A binder for this site on a Streptomyces DsbA family protein faces a mixed surface. Exposed leucine and isoleucine side chains lie among acidic and basic groups, so covering the greasy patches also means accommodating the charges beside them.

Target sequence: MSDTDPARPVLDVWCALQCPDCRTALADLRALRDRFGDALEIRLRHFPLERHRHAHAAAQAAEEALAQGQGWPYAEAVLARTGELAERGELLLVEIARELGLDAEEMDTALIDGRHILIVDADQAEGKAIGVTGTPTYVIGGERLDGGKSQEGLRARIEEIAARLLDGRS

Starting minibinder, 85 residues: DEEDEEIEKFYEARYERYKEFMPKAIKEFLEILAEFNRSDKKSEEERYEKRRKLREMIQRIFRFAQFVKIYKELKEKLKKKKKKQ

Backbone model:
């Protein structure tokens, strides 16, 4: 059975990797991973905000890191350094890849040749189509949860939905 | 200042790589466009795939324009910092 079993619940998280609120959300995402492990797929969906000069490049870098096997570790590392990203741009994105043991030269090439632009733009378009207006925004079990300004209670609601979906799965 | 020099050198090197990349990308775009025009009555899958490649190439060209803007703004910011020092 593949890791993409359609019955497995998915939490989609629309994020901008230059957004401080997405950085704050990392603690909740970590708690969800701790509780549900592999039973819940937590999937990064890109929603770069136009006012964040480097957010689109950061999203592309996260897709390259995913292709190299470290999507979320890379995204989390970028989110931990949003101030540096604002100042150093793509130089930081390549450095983080190197720090994580990824192929940093391939990362640099991916940012130059734009191989992930379509994936990022498709995520953003889908986010807009389902009403995403800020980040982070969560979707699980058909329910959209807006975490942009306050994430209080959202983890508990996500946990409730995930548990319900897992009970119905067996 | 040392970090500023590192950032400047990185973006200068990247600009040179873009200058090398972009003529090749434009040439490939034009070749695919010519093929698309000759095969517009081929299968729907073939037309869809070629249209997808054309969109991808256009988006890459637009990202180059965005990079040039960022690069110019960065150089101006760093030039001002050097004068202040």
């Amino acid at each position: 059975m593949s890791d993409t079993d359609p019955a497995r619940p998915v939490l989609d998280v629309w994020c901008a990797l230059q957004c401080p609120d997405c950085r704050t959300a990392l603690a909740d995402l970590r708690a969800l991973r701790d509780r549900f492990g592999d039973a819940l797929e937590i999937r990064l969906r890109h929603f770069p905000l136009e006012r964040h000069r480097h957010a689109h490049a950061a999203a592309q870098a996260a897709e390259e890191a995913l292709a190299q096997g470290q999507g979320w570790p890379y995204a989390e590392a970028v989110l931990a350094r949003t101030g540096e990203l604002a100042e150093r741009g793509e130089l930081l994105l390549v450095e983080i890849a190197r720090e994580l043991g990824l192929d940093a030269e391939e990362m640099d090439t991916a940012l130059i040749d734009g191989r992930h632009i379509l994936i990022v733009d498709a995520d953003q378009a889908e986010g807009k189509a389902i009403g995403v207006t800020g980040t982070p925004t969560y979707v699980i079990g058909g329910e959209r949860l807006d975490g942009g300004k306050s994430q209080e209670g959202l983890r508990a609601r996500i946990e409730e939905i995930a548990a319900r979906l897992l009970d119905g799965r067996s | 200042d040392e970090e500023d020099e590192e950032i400047e050198k990185f973006y200068e090197a990247r600009y040179e790589r873009y200058k090398e990349f972009m003529p090749k990308a434009i040439k490939e775009f034009l070749e695919i466009l010519a093929e698309f025009n000759r095969s517009d009555k081929k299968s729907e899958e073939e037309r869809y795939e070629k249209r997808r490649k054309l969109r991808e190439m256009i988006q890459r060209i637009f990202r180059f324009a965005q990079f040039v803007k960022i690069y110019k703004e960065l150089k101006e910011k760093l030039k001002k910092k050097k004068k202040k020092q």

All structures and binding effects here are computed predictions, not experimental findings. Each variant is compared with the template, the best design so far. Substitutions are always in the binder.

## Variant 1

Q: Ile7 in binder helix 1 rests on target Arg88 and Leu91, while Leu74 in helix 2 has no steady partner. What do I7M and L74I do?

A: They are expected to enhance affinity greatly, and both enter the template. Met7 keeps the same partners, Ile74 grazes target His54, and binder Tyr18 and Tyr71 gain hydrogen bonds. The helices may seat better, though neither substitution can be credited alone.

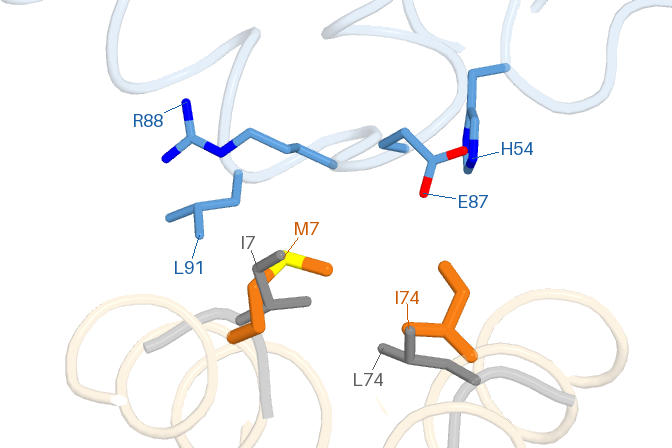
I7M and L74I near target His54, Glu87, Arg88 and Leu91, with old side chains gray, new ones orange and target residues blue. Each close-up shows one of several predicted models, with close polar atoms joined by dashes; the text goes by what most predictions agree on, which may be fewer bonds.

## Variant 2

Q: Glu3 forms a salt bridge with target Arg88, and Ile70 leans on target Arg53. How do E3Q and I70L fare?

A: The variant is predicted to bind far more weakly. Leu70 touches target Arg53 and His54, but neutral Gln3 only brushes Arg88, so the missing charge pair is a plausible cause.

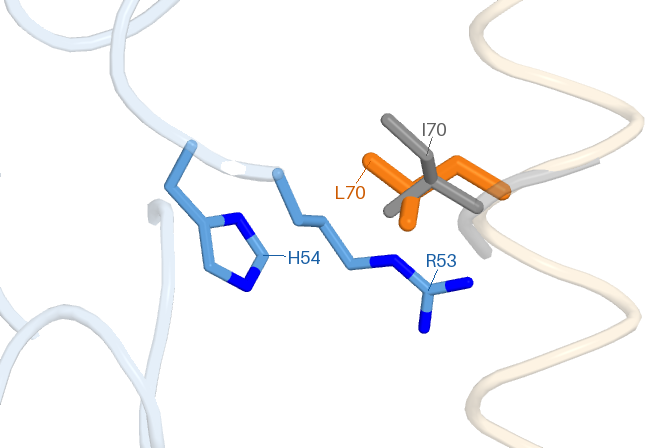
I70L beside target Arg53 and His54.

## Variant 3

Q: Met7 lies against target Arg88 and Leu91, and Glu56 against target Leu118. What follows from M7Q and E56N?

A: A large loss of affinity is predicted, and the binder cannot be placed reliably. Polar glutamine may suit the leucine patch poorly, but there are no contacts to confirm this.

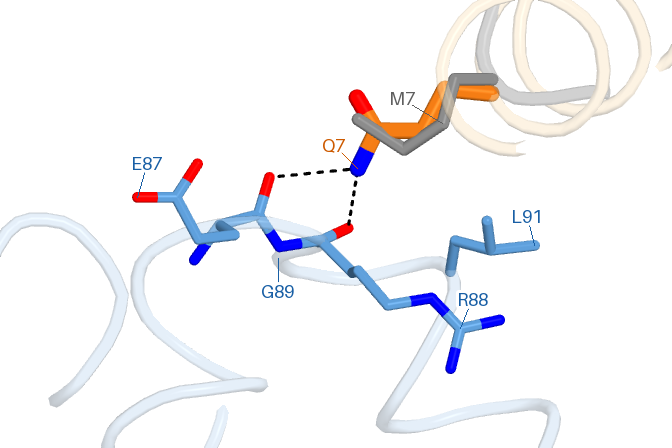
M7Q near target Glu87, Arg88, Gly89 and Leu91.

## Variant 4

Q: Tyr11 hydrogen-bonds to the target backbone at Arg88 and Glu90, and Phe21 touches target Ile112. What about Y11D with F21W?

A: The pair is expected to reduce affinity sharply. The binder shifts, Asp11 finds no steady partner, and Trp21 skims target Thr109 and Asp113. Aspartate is probably too short to replace tyrosine, and tryptophan may fit awkwardly.

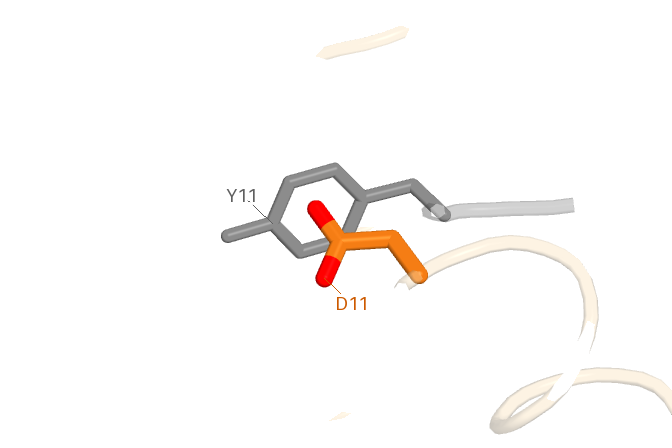
Y11D, with the old binder laid onto the new pose and no target residue near enough to draw.

## Variant 5

Q: Tyr18 rests on target Ile112 and hydrogen-bonds to the backbone there and at Leu111; binder Glu56 touches target Leu118. What do Y18A and E56M change?

A: Predicted affinity is about the same, so the template stays. Ala18 loses contact, while Met56 keeps it. New bonds from binder Arg14 and Arg17 to target Asp108 may compensate.

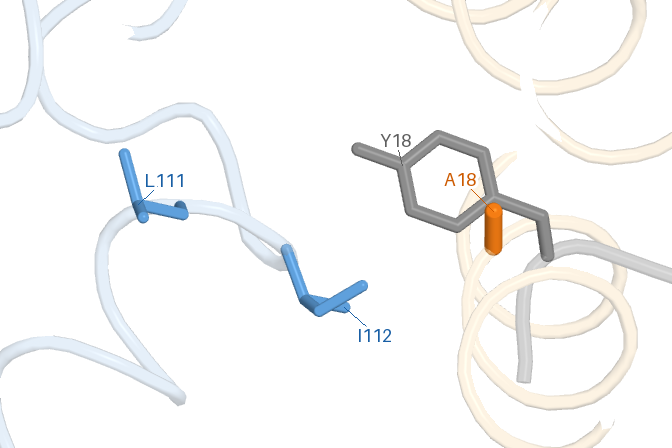
Y18A beside target Leu111 and Ile112.

## Variant 6

Q: Arg14 pairs with target Glu90 and Asp108 and lies on Ile112, while binder Glu73 pairs with target Arg53. What happens with R14Y and E73R?

A: Much weaker binding is predicted, with no dependable placement. The likely reasons are that tyrosine cannot balance the acids and that Arg73 would face another positive charge.

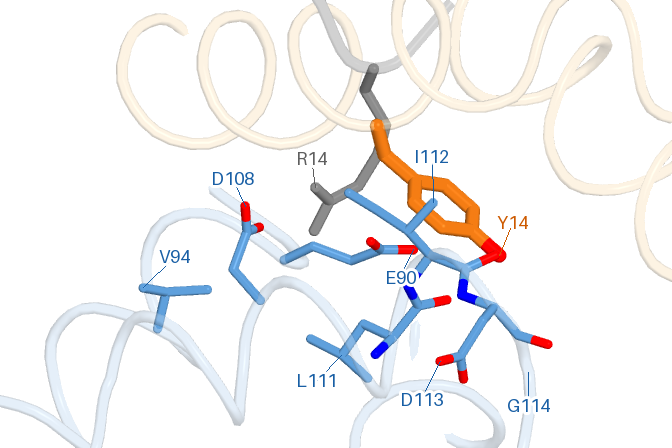
R14Y laid onto the template's pose, near target Glu90, Asp108 and Ile112.

## Variant 7

Q: In helix 2, Arg60 hydrogen-bonds to the target backbone at Asp113 and Gly114 and touches Leu118. Binder Phe64 covers target Asp113, Gly114 and Ile117. How do R60H and F64A fare?

A: They are expected to reduce affinity. His60 touches target Ile117 without making the backbone bonds, and Ala64 has no steady contact. Both side chains probably lack the necessary reach.

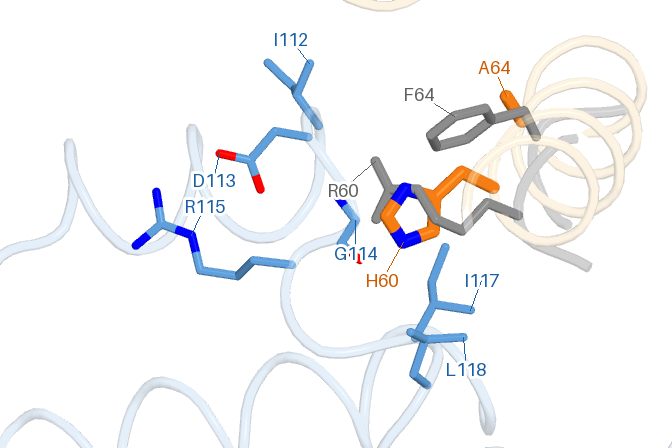
R60H and F64A near target Asp113, Gly114, Ile117 and Leu118.

## Variant 8

Q: Arg14 bridges target Glu90 and Asp108, and Glu73 pairs with target Arg53. What do R14K and E73V do?

A: This variant is predicted to bind far more weakly. Lys14 retains the salt bridges, whereas Val73 hardly reaches Arg53. That lost pairing may be responsible, although lysine could also be an imperfect stand-in for arginine.

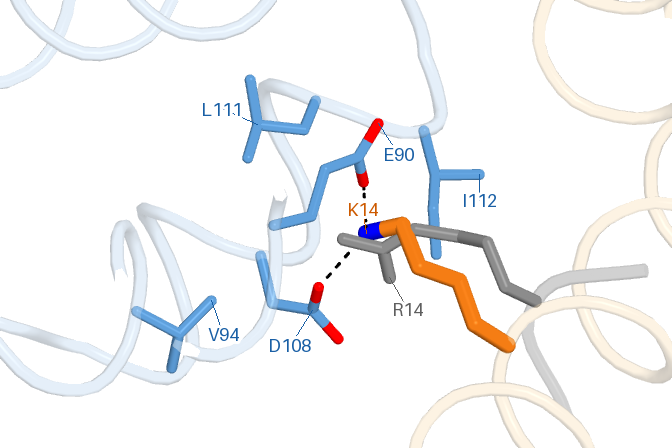
R14K among target Glu90, Asp108 and Ile112.

## Variant 9

Q: Glu56 touches target Leu118, and Tyr71 both touches and hydrogen-bonds to target Glu90. What results from E56A and Y71K?

A: Expected affinity falls steeply. Ala56 still meets Leu118, but Lys71 has no steady partner, the binder shifts, and its Tyr11 loses its bonds to the target backbone. Tyr71 may help hold the binder in register.

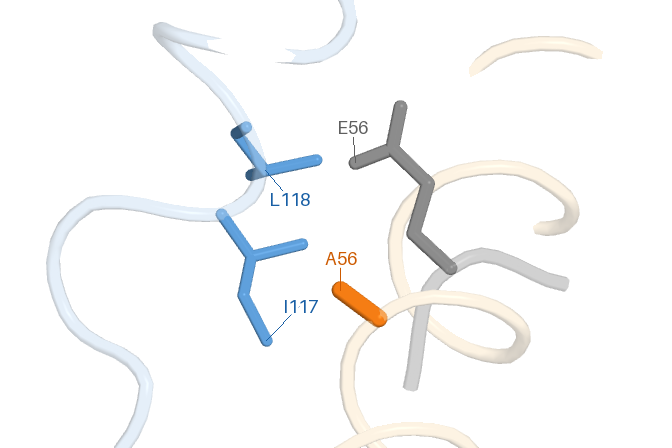
E56A near target Ile117 and Leu118, with the old binder laid onto the new pose.

## Variant 10

Q: Arg14 pairs with target Glu90 and Asp108, while Gln59 touches target Leu118 and hydrogen-bonds to Asp121. What about R14E with Q59I?

A: They are expected to reduce affinity greatly, and no trustworthy complex emerges. The target's acids would probably repel Glu14, and isoleucine cannot supply glutamine's hydrogen bond.

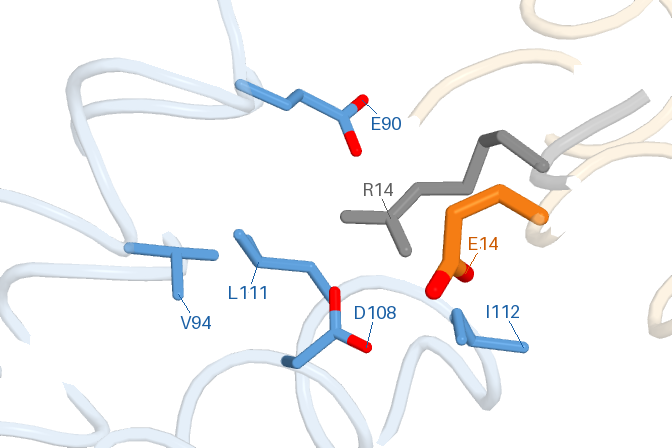
R14E laid onto the template's pose, near target Glu90, Asp108 and Ile112.

## Variant 11

Q: Phe10 covers target Glu90, Leu91 and Val94, and Arg14 bridges target Glu90 and Asp108. How do F10M and R14K fare?

A: Binding is predicted to be much weaker, and the binder's position is uncertain. Since lysine keeps the salt bridges in variant 8, losing the aromatic ring may contribute, but the effects cannot be separated.

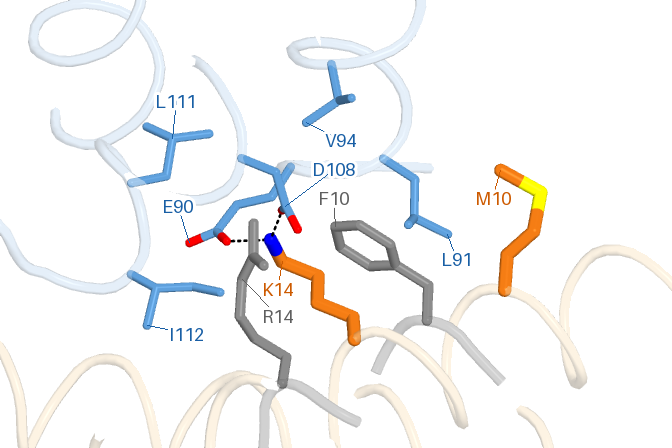
F10M and R14K near target Glu90, Leu91, Val94 and Asp108.

## Variant 12

Q: Glu3 pairs with target Arg88, and Phe67 sits on target Ile117. What follows from E3Q and F67M?

A: A large drop in affinity is expected. Gln3 loses contact, and Met67 touches target Glu90 instead of Ile117. The echo of variant 2 suggests that the salt bridge matters, though lost hydrophobic contact may too.

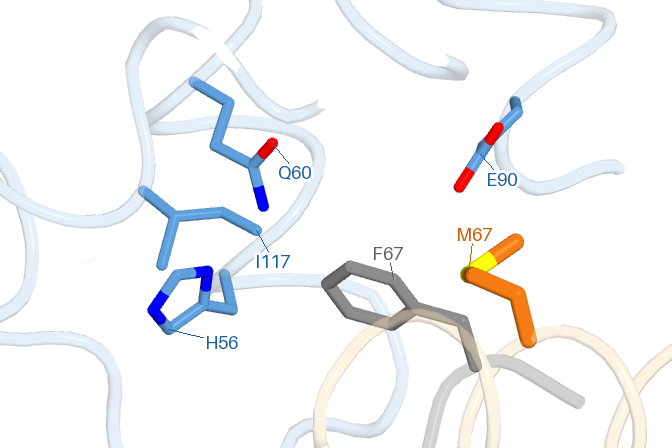
F67M among target His56, Gln60, Glu90 and Ile117.

## Variant 13

Q: Glu6 touches target Leu91 near the like-charged Glu95, and binder Lys77 pairs with target Glu87. What do the charge reversals E6K and K77E do?

A: The variant is predicted to bind more tightly, and both substitutions join the template. Lys6 keeps Leu91 and pairs with target Glu95, despite nearby Arg88. Glu77 pairs with target Arg53, and binder Arg63 gains a hydrogen bond to target Gln124. Better charge matching is the likely reason.

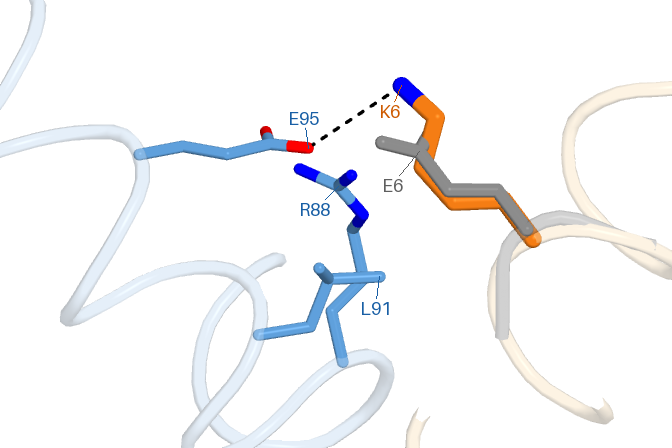
E6K near target Arg88, Leu91 and Glu95.

## Variant 14

Q: Glu56 rests on target Leu118, and Phe67 on target Ile117. What happens with E56D and F67E?

A: They are expected to reduce affinity. Asp56 keeps its contact, but Glu67 approaches target Glu90, and binder Arg63 loses its bonds to target His56, Asp121 and Gln124. An acid replacing the ring probably brings repulsion and unsettles that network.

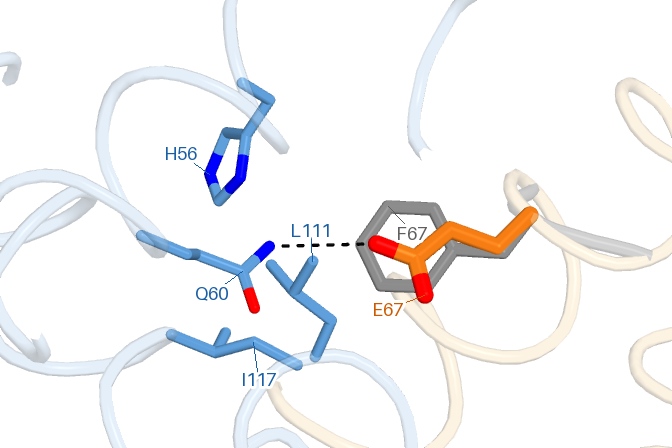
F67E near target His56, Gln60, Leu111 and Ile117.

## Variant 15

Q: Arg14 bridges target Glu90 and Asp108, and Arg60 bonds to the target backbone at Asp113 and Gly114. How do R14L and R60K fare?

A: The variant is predicted to bind far more weakly, with no reliable bound arrangement. Leucine cannot form salt bridges, and lysine may reproduce arginine's hydrogen bonds poorly.

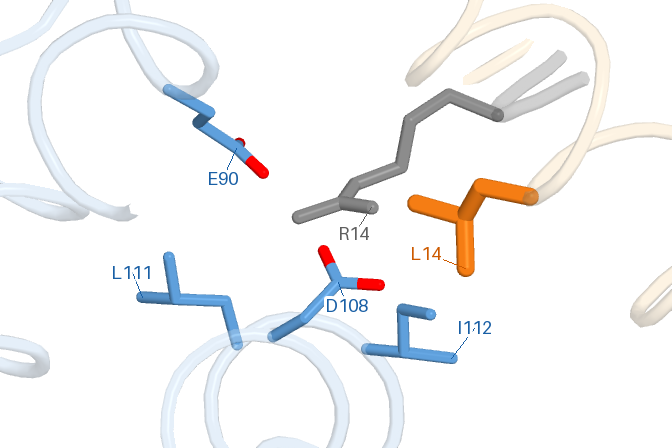
R14L laid onto the template's pose, near target Glu90, Asp108, Leu111 and Ile112.

## What the target wants

The best design overall is variant 13, carrying E6K, I7M, L74I and K77E. It is predicted to bind far more tightly than the start.

Final sequence: DEEDEKMEKFYEARYERYKEFMPKAIKEFLEILAEFNRSDKKSEEERYEKRRKLREMIQRIFRFAQFVKIYKEIKEELKKKKKKQ

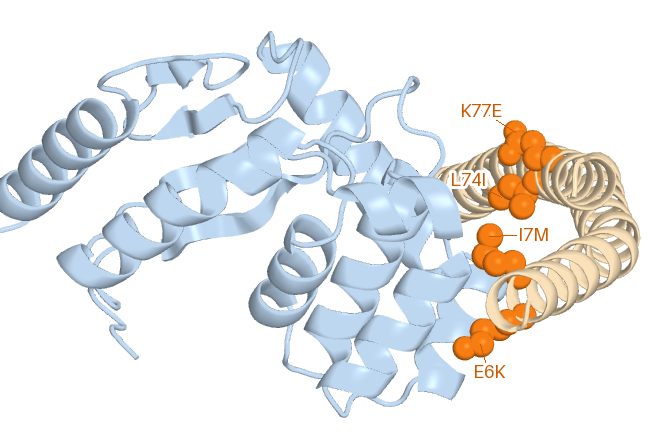
The final complex, with the target pale blue, the binder pale orange and side chains changed from the start as orange spheres.

Because substitutions come in pairs, preferences at single positions are inferences. On binder helix 1, the predictions favor Arg14 between target Glu90 and Asp108, acidic Glu3 facing target Arg88, and basic Lys6 facing target Glu95. Hydrophobic Met7 and Phe10 cover target Leu91, while Tyr11 reaches the target backbone.

On helix 2, they favor long hydrogen-bond donors at 59, 60 and 63, aromatic rings at 64 and 67 over target Ile117, and Tyr71 against target Glu90. Acids at 73 and 77 and isoleucines at 70 and 74 surround target Arg53.

Binder positions 18 and 56 tolerate alanine and methionine together. The predictions argue against replacing Arg14, trimming the other interface rings, leaving target arginines without their acidic partners, or placing an acid beside target Glu90.